# Side-chain swaps in an antibody against a RelE/ParE family toxin

An aspartate sits one place from the end of this target's chain, a negative charge flanked by alanines on a short tail. The target is a type II toxin-antitoxin system RelE/ParE family toxin from Oxalobacteraceae, and the binder is an antibody Fv.

Target: MNIIWTNAARDDVLEIRAYLKRYQSPAFVKKVTEQIRDEAGSLKDWPSKGTYVPELEELQLDQYRELLAGQHRIIFERASEAFYIHIVCHTSRDLEALLRRRLLADA

Starting antibody: VH: QVQLQQSGPRLVRPSQTLSLTCAISGDSVSSTGVRWSWIRQSPSRGLEWLGRTMYGGKWKNDYAVSVKSRITVNPDTSRNQFTLQLNSVTPEDTALYYCARKSFRLRPPEGYRSYWGQGTLVTVSS VL: QSALTQPASVSGSPGQSITISCTGTSSNMGDDAVVSWYQQHPDKAPKVLLYEVSNRASGVSSRFSGSKSGNTASLTISGLQAEDQADYHCSSNADNGDLVFGGGTKLTVL

Predicted starting complex, target first:
């Protein structure tokens, strides 16, 4: 069971790294990045992991689950062939606003 | 396969209400994870998003600021369609009107695409 | 007037690469903006080419690529072909929640 990172999720992690590099040690940035990667990777051993995403459940999009890696939420879905990592955001971030931007961005 | 079939008048008088219908086959207007939109196109203004409706336990509508005071988008589950009503039209509302369906899932099962109606050219003129 | 600015026309020869720009403001094309590109042939509805700045829609050739720097997004078409002759539109999700479009760019393949 492969774990596939979408371009958006990769960009999310790059943004998190850039933010942390301004205020934190390189060791801390690496630790946070590894926490995120390791938590997402745990789906290989624990494919039933994750809880429903409240913001997506309100829209009746219940195929999505989330994991918590320290202070970051990892939003993913299980497809027939793989797990897809869609969003990584800090727990303090307004996920509903983020989802509306990404889900309603085109015609 | 999803198909959208538009209907409605081609000529509307100024100050009247423009009403268009988009009939849906191959999907339900009340499907979750789907949004139903109206977009128009004119030579002078290009493409303009007008608004959308979507169902997620209850109906949610979003309207473009420029038309918010005049527009209503109504789903009709019994006829499996959705409508555009635009009040108090002027010649500036002359355009080719499209309805469209788009998934608002992060990875749509059908791939990333949208479905558009055939277009309805509406002229607002005396 | 369009919320996003595109050149009215661009042209290129078969096999060349061309780039179409799409420029907005911080309120409709800022750091968090989600940009899409559409191709429209005459008498047809627009068809999405790119979404989320650089992702290709289903069935879209790798000759189409997208990028964004500051308040400007770009669509690049490499290996230009005759069937690429069409109108191209950009869109963005503005801070006020509106989906806004550029004025469109007519691409002519010479």
């Amino acid at each position: 069971m492969n774990i596939i990172w979408t371009n958006a999720a990769r960009d999310d992690v790059l943004e998190i790294r850039a933010y942390l590099k301004r205020y934190q040690s390189p060791a801390f940035v690496k630790k946070v990045t590894e926490q995120i990667r390791d938590e997402a990777g745990s789906l290989k051993d624990w494919p039933s992991k994750g809880t429903y995403v409240p913001e997506l459940e309100e829209l009746q999009l219940d195929q999505y689950r989330e994991l918590l890696a320290g202070q970051h939420r990892i939003i993913f879905e299980r497809a027939s062939e793989a797990f897809y990592i869609h969003i990584v955001c800090h727990t303090s971030r307004d996920l509903e606003a983020l989802l509306r931007r990404r889900l309603l961005a085109d015609a | 396969q999803v198909q959208l079939q538009q209907s409605g008048p081609r000529l509307v008088r100024p100050s009247q209400t423009l009403s268009l219908t988009c009939a849906i086959s191959g999907d339900s207007v009340s499907s979750t994870g789907v949004r139903w939109s109206w977009i128009r196109q004119s030579p002078s203004r290009g493409l303009e998003w007008l608004g959308r409706t979507m169902y997620g336990g209850k109906w949610k509508n979003d309207y473009a600021v420029s038309v918010k005071s005049r527009i209503t988008v109504n789903p009709d589950t019994s006829r499996n369609q959705f409508t555009l009503q635009l009040n108090s039209v002027t010649p500036e509302d002359t355009a080719l009107y499209y309805c469209a369906r788009k998934s608002f899932r992060l990875r749509p099962p059908e791939g990333y695409r949208s479905y558009w109606g055939q277009g309805t050219l509406v002229t607002v003129s005396s | 007037q369009s919320a996003l600015t595109q050149p009215a026309s661009v042209s290129g020869s078969p096999g060349q690469s061309i780039t179409i720009s799409c420029t907005g403001t911080s309120s409709n094309m800022g750091d968090d903006a989600v940009v899409s590109w559409y191709q429209q042939h005459p008498d047809k509805a627009p068809k999405v080419l790119l979404y989320e700045v650089s992702n290709r829609a289903s069935g879209v050739s790798s000759r189409f690529s997208g990028s964004k720097s500051g308040n400007t997004a770009s669509l690049t078409i490499s290996g230009l072909q005759a069937e690429d002759q069409a109108d191209y539109h950009c869109s963005s999700n503005a801070d006020n929640g509106d989906l806004v479009f550029g004025g469109g760019t007519k691409l002519t393949v010479l």

Every structure and every effect on binding here is a computer prediction, with nothing measured. Antibody residues are marked HC (heavy chain) or LC (light chain) and numbered sequentially along each chain; unmarked residues are the target's. Each step alters the template, meaning the best design so far.

## Step 1: N to F at LC position 93

LC N93, in CDR-L3, rests against the tail's A105. In the model, does phenylalanine tighten or loosen the complex?

Prediction: It loosens it greatly. No reliable binding mode emerges, perhaps because the rigid ring is too bulky here.

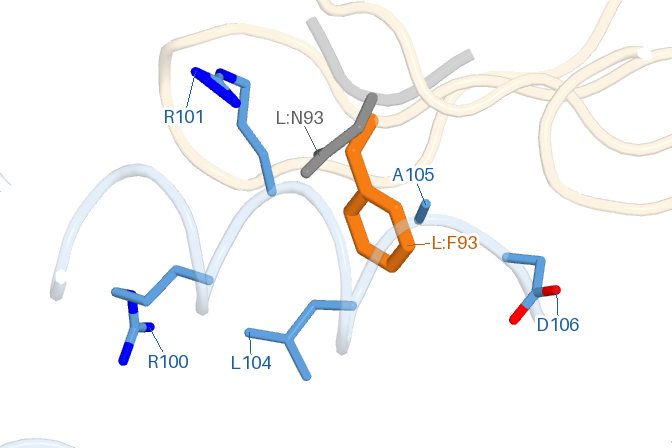
LC N (gray) to F (orange) at position 93, overlaid on the template's pose, with target residues including A105 in blue. Each close-up shows one of several predicted models, with close polar atoms joined by dashes; the description keeps to bonds found in a majority of the models.

## Step 2: N to Q at LC position 55

LC N55, in CDR-L2, hydrogen-bonds to N7 on a target helix. Does glutamine weaken or strengthen predicted binding?

Prediction: It weakens it. The pose becomes uncertain, and the longer, floppier amide may overshoot its partner.

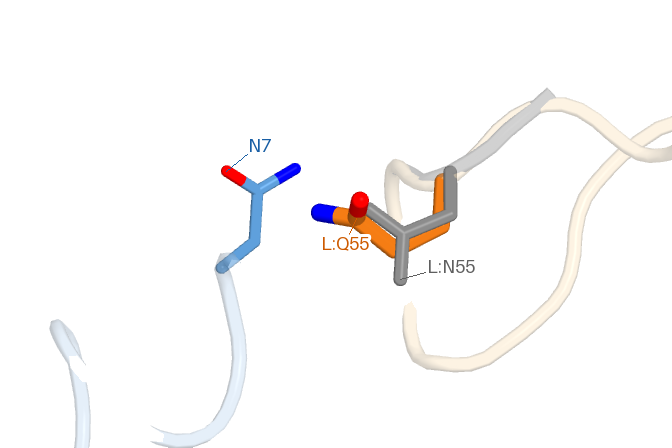
LC N to Q at position 55, overlaid on the template's pose beside N7.

## Step 3: N to H at LC position 55

Could histidine, replacing that same partner of N7, give a tighter modelled hold?

Prediction: No, the hold stays similar. The ring lies against N7 and hydrogen-bonds to D11, apparently an even trade. The template keeps asparagine.

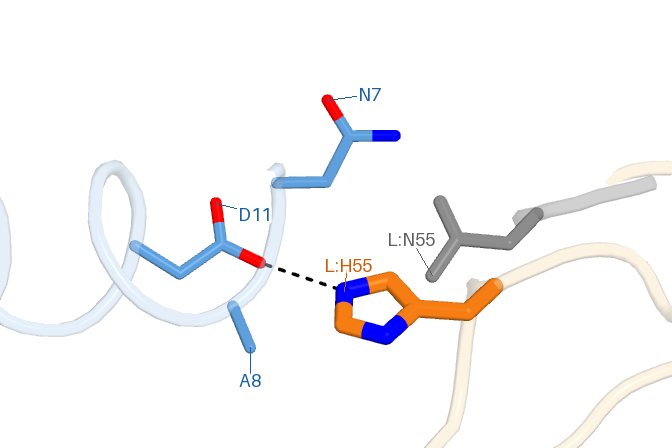
LC N to H at position 55, with N7, A8 and D11.

## Step 4: V to S at LC position 34

LC V34, in CDR-L1, nestles against R101 and A105. Does serine weaken computed binding?

Prediction: Yes, severely. The model cannot place the antibody reliably. A small polar group probably fails to replace valine's greasy surface.

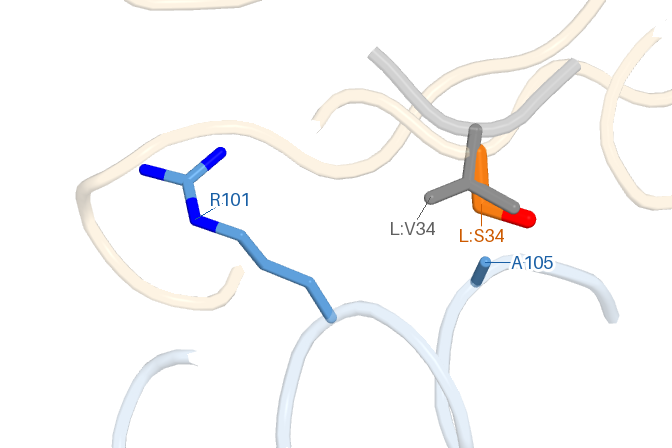
LC V to S at position 34, with R101 and A105.

## Step 5: G to H at HC position 56

HC G56, in CDR-H2, only grazes E58, L59 and Q60. Does histidine tighten or loosen the modelled complex?

Prediction: Neither; it is about unchanged. Histidine meets L59 and LC N93 gains a backbone hydrogen bond to R101, but losing the salt bridge from HC D62 to R100 may offset this. Glycine stays.

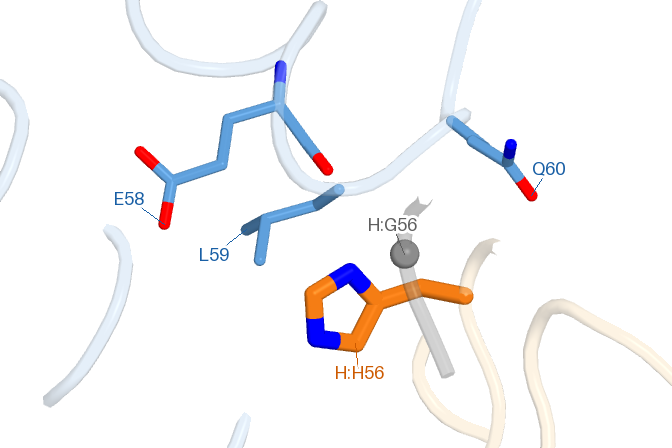
HC G to H at position 56, with E58, L59 and Q60.

## Step 6: L to K at HC position 106

HC L106, in CDR-H3, sits among Y64, H86 and L103, its backbone hydrogen-bonded to Y64. Does lysine weaken or strengthen predicted binding?

Prediction: It weakens it sharply. No dependable pose remains, plausibly because burying a charge in this largely nonpolar pocket is costly.

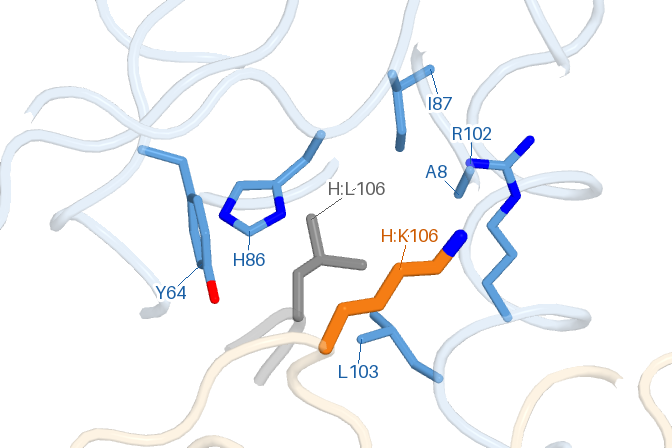
HC L to K at position 106, overlaid on the template's pose among Y64, H86 and L103.

## Step 7: D to W at LC position 32

LC D32, in CDR-L1, forms a salt bridge with R93 and touches R101, but lies near the similarly charged E15. Could tryptophan give a tighter computed hold?

Prediction: No, a much looser one. The arrangement is unresolved. Losing the bridge and adding bulk likely outweigh any relief from repulsion.

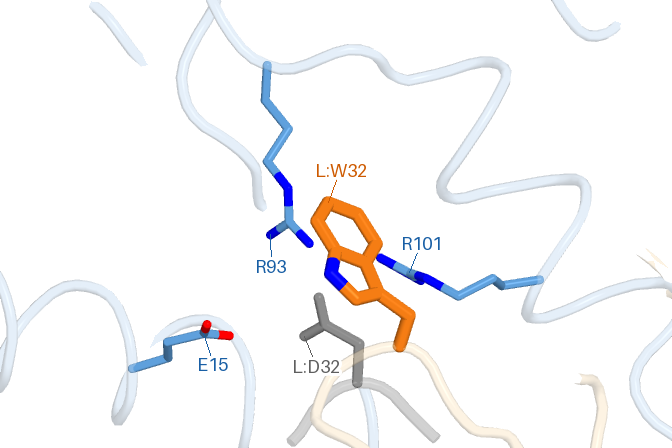
LC D to W at position 32, overlaid on the template's pose near E15, R93 and R101.

## Step 8: L to V at HC position 106

HC L106 still occupies the pocket of Y64, H86 and L103. Does valine weaken modelled binding?

Prediction: Yes, by a lot. The model settles on no clear pose. Being hydrophobic seems insufficient, so leucine's reach and shape probably matter too.

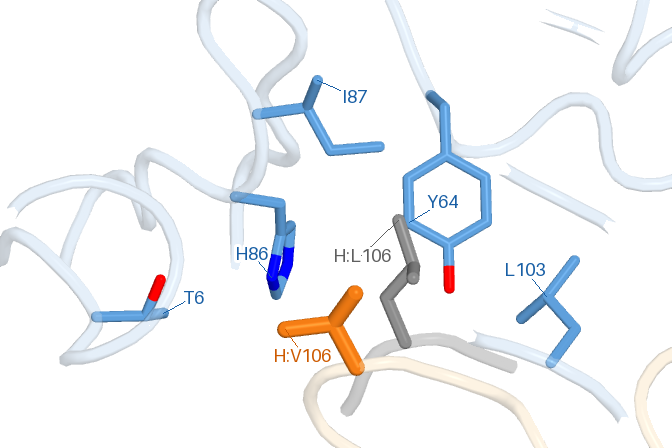
HC L to V at position 106, overlaid on the template's pose among Y64, H86 and L103.

## Step 9: G to F at HC position 33

HC G33, in CDR-H1, just brushes L61. Does phenylalanine tighten or loosen the computed complex?

Prediction: It loosens it. There are no trustworthy contacts to explain why, though the loop may need glycine's small size or flexibility.

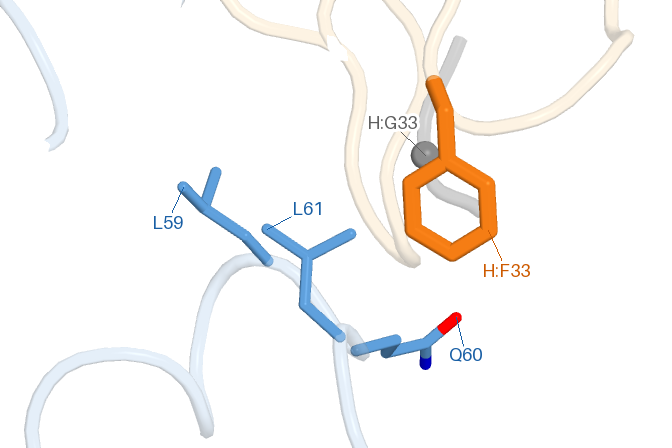
HC G to F at position 33, with L59, Q60 and L61.

## Step 10: G to K at HC position 57

HC G57, in CDR-H2, makes glancing contact with Q60. Does lysine weaken or strengthen predicted binding?

Prediction: It strengthens it greatly, and this variant replaces the starting design as the template. Lysine lies along E57, E58 and Q60, with a salt bridge to E57 and a backbone-to-backbone hydrogen bond to E58. A long, positive side chain appears well matched to this acidic patch. Elsewhere, LC N93 shifts from A105 to R101.

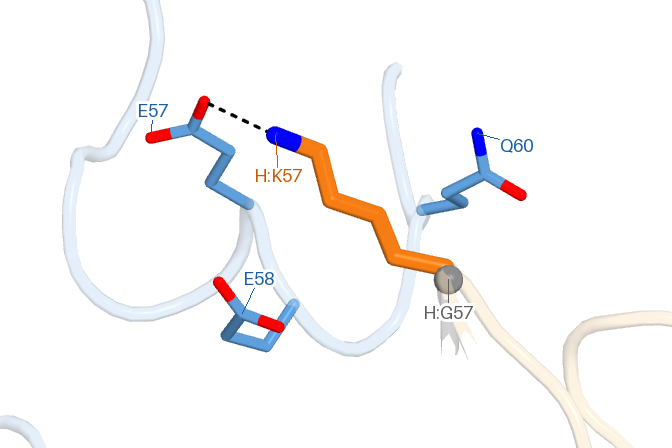
HC G to K at position 57, with E57, E58 and Q60.

## Step 11: N to L at LC position 93

LC N93 now touches and hydrogen-bonds to R101. Could leucine give a tighter modelled hold?

Prediction: No, the hold stays similar. Leucine contacts R100, L104 and A105, while LC D32 gains a salt bridge to R101 and HC D62 loses its own to R100. Gains and losses seem to cancel, and the template stands.

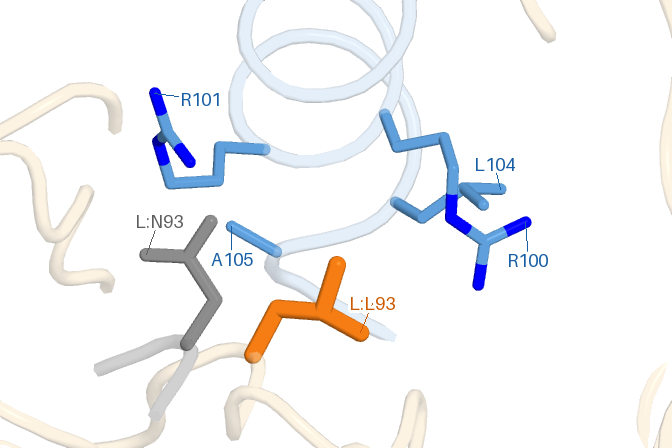
LC N to L at position 93, with R100, R101, L104 and A105.

## Step 12: K to H at HC position 102, L to Y at HC position 106, L to H at LC position 99

HC K102 in CDR-H3 pairs with the charge of D106, HC L106 fills the pocket by Y64, and LC L99 in CDR-L3 touches D106 and A107. Do these swaps weaken computed binding?

Prediction: Yes, drastically. No convincing pose forms. A lost salt bridge or a crowded pocket could be responsible, but the effects cannot be separated.

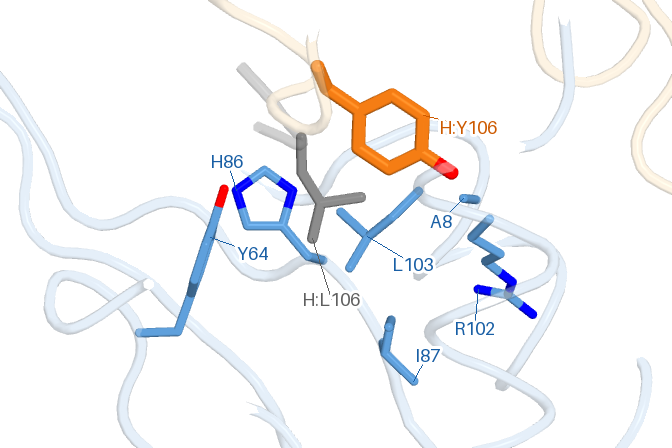
HC L to Y at position 106, overlaid on the template's pose among Y64, H86 and L103.

## Step 13: R to I at HC position 105, D to W at LC position 32, N to E at LC position 93

HC R105 in CDR-H3 leans on L61, LC D32 bridges to R93, and LC N93 hydrogen-bonds to R101. Does this trio of swaps tighten or loosen the modelled complex?

Prediction: It loosens it greatly. The pose is again uncertain. The tryptophan was very damaging alone in step 7 and may be enough to explain this.

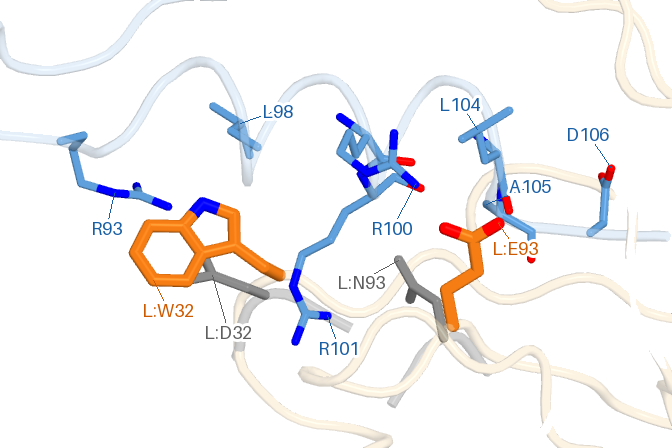
LC D to W at position 32 and N to E at position 93, overlaid on the template's pose near R93 and R101.

## Step 14: F to L at HC position 104

HC F104, in CDR-H3, presses into the target's L59, L61, L103 and L104. Does leucine weaken or strengthen predicted binding?

Prediction: It strengthens it, and the swap joins the template. Leucine still touches the target's L61 and L104, and LC S36 settles against D106. These contacts do not clearly explain the gain, though a smaller side chain may fit more easily.

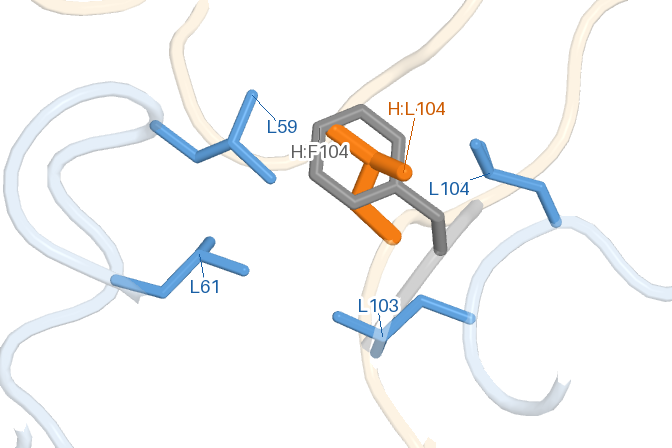
HC F to L at position 104, with the target's L59, L61, L103 and L104.

## Step 15: S to D at LC position 36

LC S36, in CDR-L1, touches and hydrogen-bonds to the tail's aspartate, D106. Could an aspartate here give a tighter computed hold?

Prediction: No, a far looser one. The antibody has no well-defined placement, most likely because the neighboring negative charges repel.

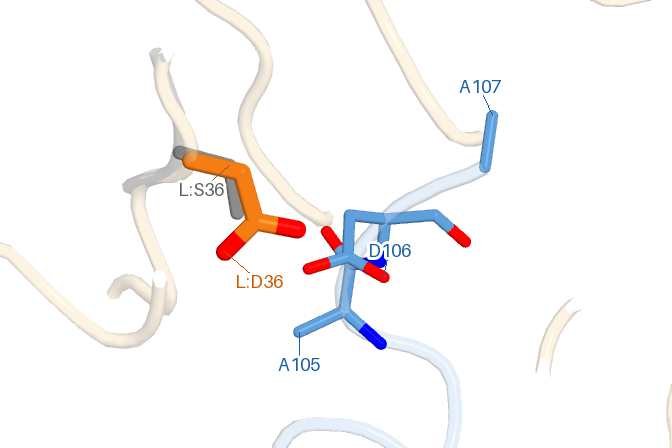
LC S to D at position 36, overlaid on the template's pose beside A105, D106 and A107.

## Step 16: R to I at HC position 35, R to G at HC position 107, N to L at LC position 93

HC R35 in CDR-H1 bridges to D106, hydrogen-bonds to the backbone of L103 and D106, and touches the target's L104. HC R107 in CDR-H3 pairs with E77 and rests on Y84, while LC N93 engages R101. Do these swaps weaken predicted binding?

Prediction: No, they strengthen it, and all three are kept. HC I35 retains contact with the target's L104, HC G107 skims H86, and LC L93 meets the target's R100, R101 and L104. HC K102 now hydrogen-bonds to the L103 backbone and HC R105 to Y64, possibly compensating for the lost arginines. No single swap earns the credit, and the leucine alone was neutral on an earlier template.

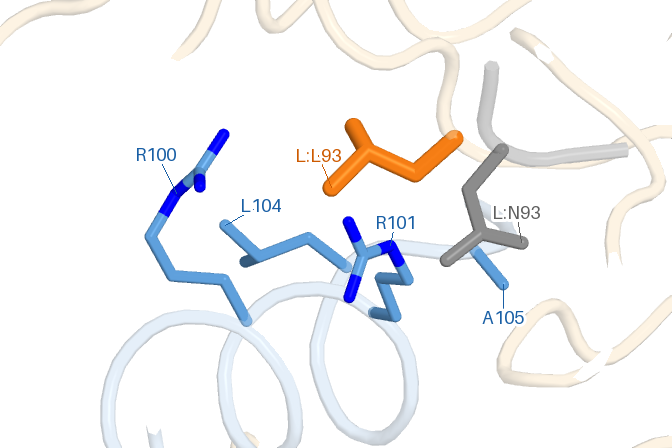
LC N to L at position 93, with the target's R100, R101, L104 and A105.

## The resulting design

The step 16 variant is the best overall, predicted to bind far better than the start. It carries HC I35, K57, L104 and G107, plus LC L93.

Sequence: VH: QVQLQQSGPRLVRPSQTLSLTCAISGDSVSSTGVIWSWIRQSPSRGLEWLGRTMYGKKWKNDYAVSVKSRITVNPDTSRNQFTLQLNSVTPEDTALYYCARKSLRLGPPEGYRSYWGQGTLVTVSS VL: QSALTQPASVSGSPGQSITISCTGTSSNMGDDAVVSWYQQHPDKAPKVLLYEVSNRASGVSSRFSGSKSGNTASLTISGLQAEDQADYHCSSLADNGDLVFGGGTKLTVL

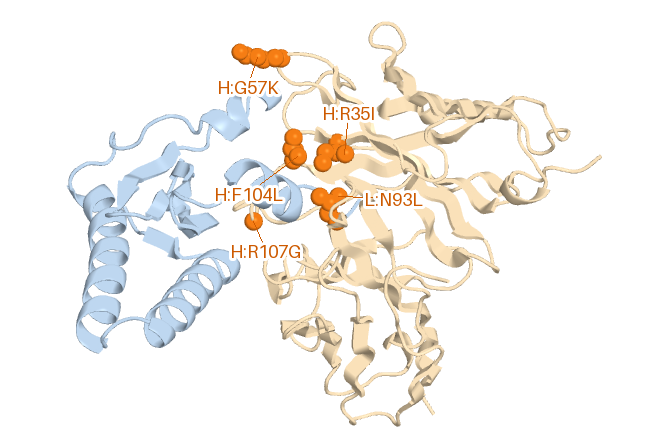
The whole final complex, target pale blue and antibody pale orange, with side chains that differ from the start as orange spheres.

## What this target wants

The predictions favor surrounding the target's D106 with positive charge and hydrogen-bond donors: lysine at HC 102, tyrosine at HC 112 and serine at LC 36. Framework residues HC W116 and LC Y38 hold the neighboring A107.

Away from the tail, they favor complementary charges, above all lysine at HC 57 facing E57 and E58, along with aspartate at LC 32 facing R93. Nonpolar contacts suit moderately sized aliphatic side chains: leucine at HC 106 by Y64 and H86, leucine at HC 104 by L61, and valine at LC 34. LC 93 accepts asparagine or leucine, and LC 55 asparagine or histidine.

They disfavor an acid beside D106, a charged or shortened side chain at HC 106, serine at LC 34, glutamine at LC 55, and large aromatic rings at HC 33, LC 32 or LC 93.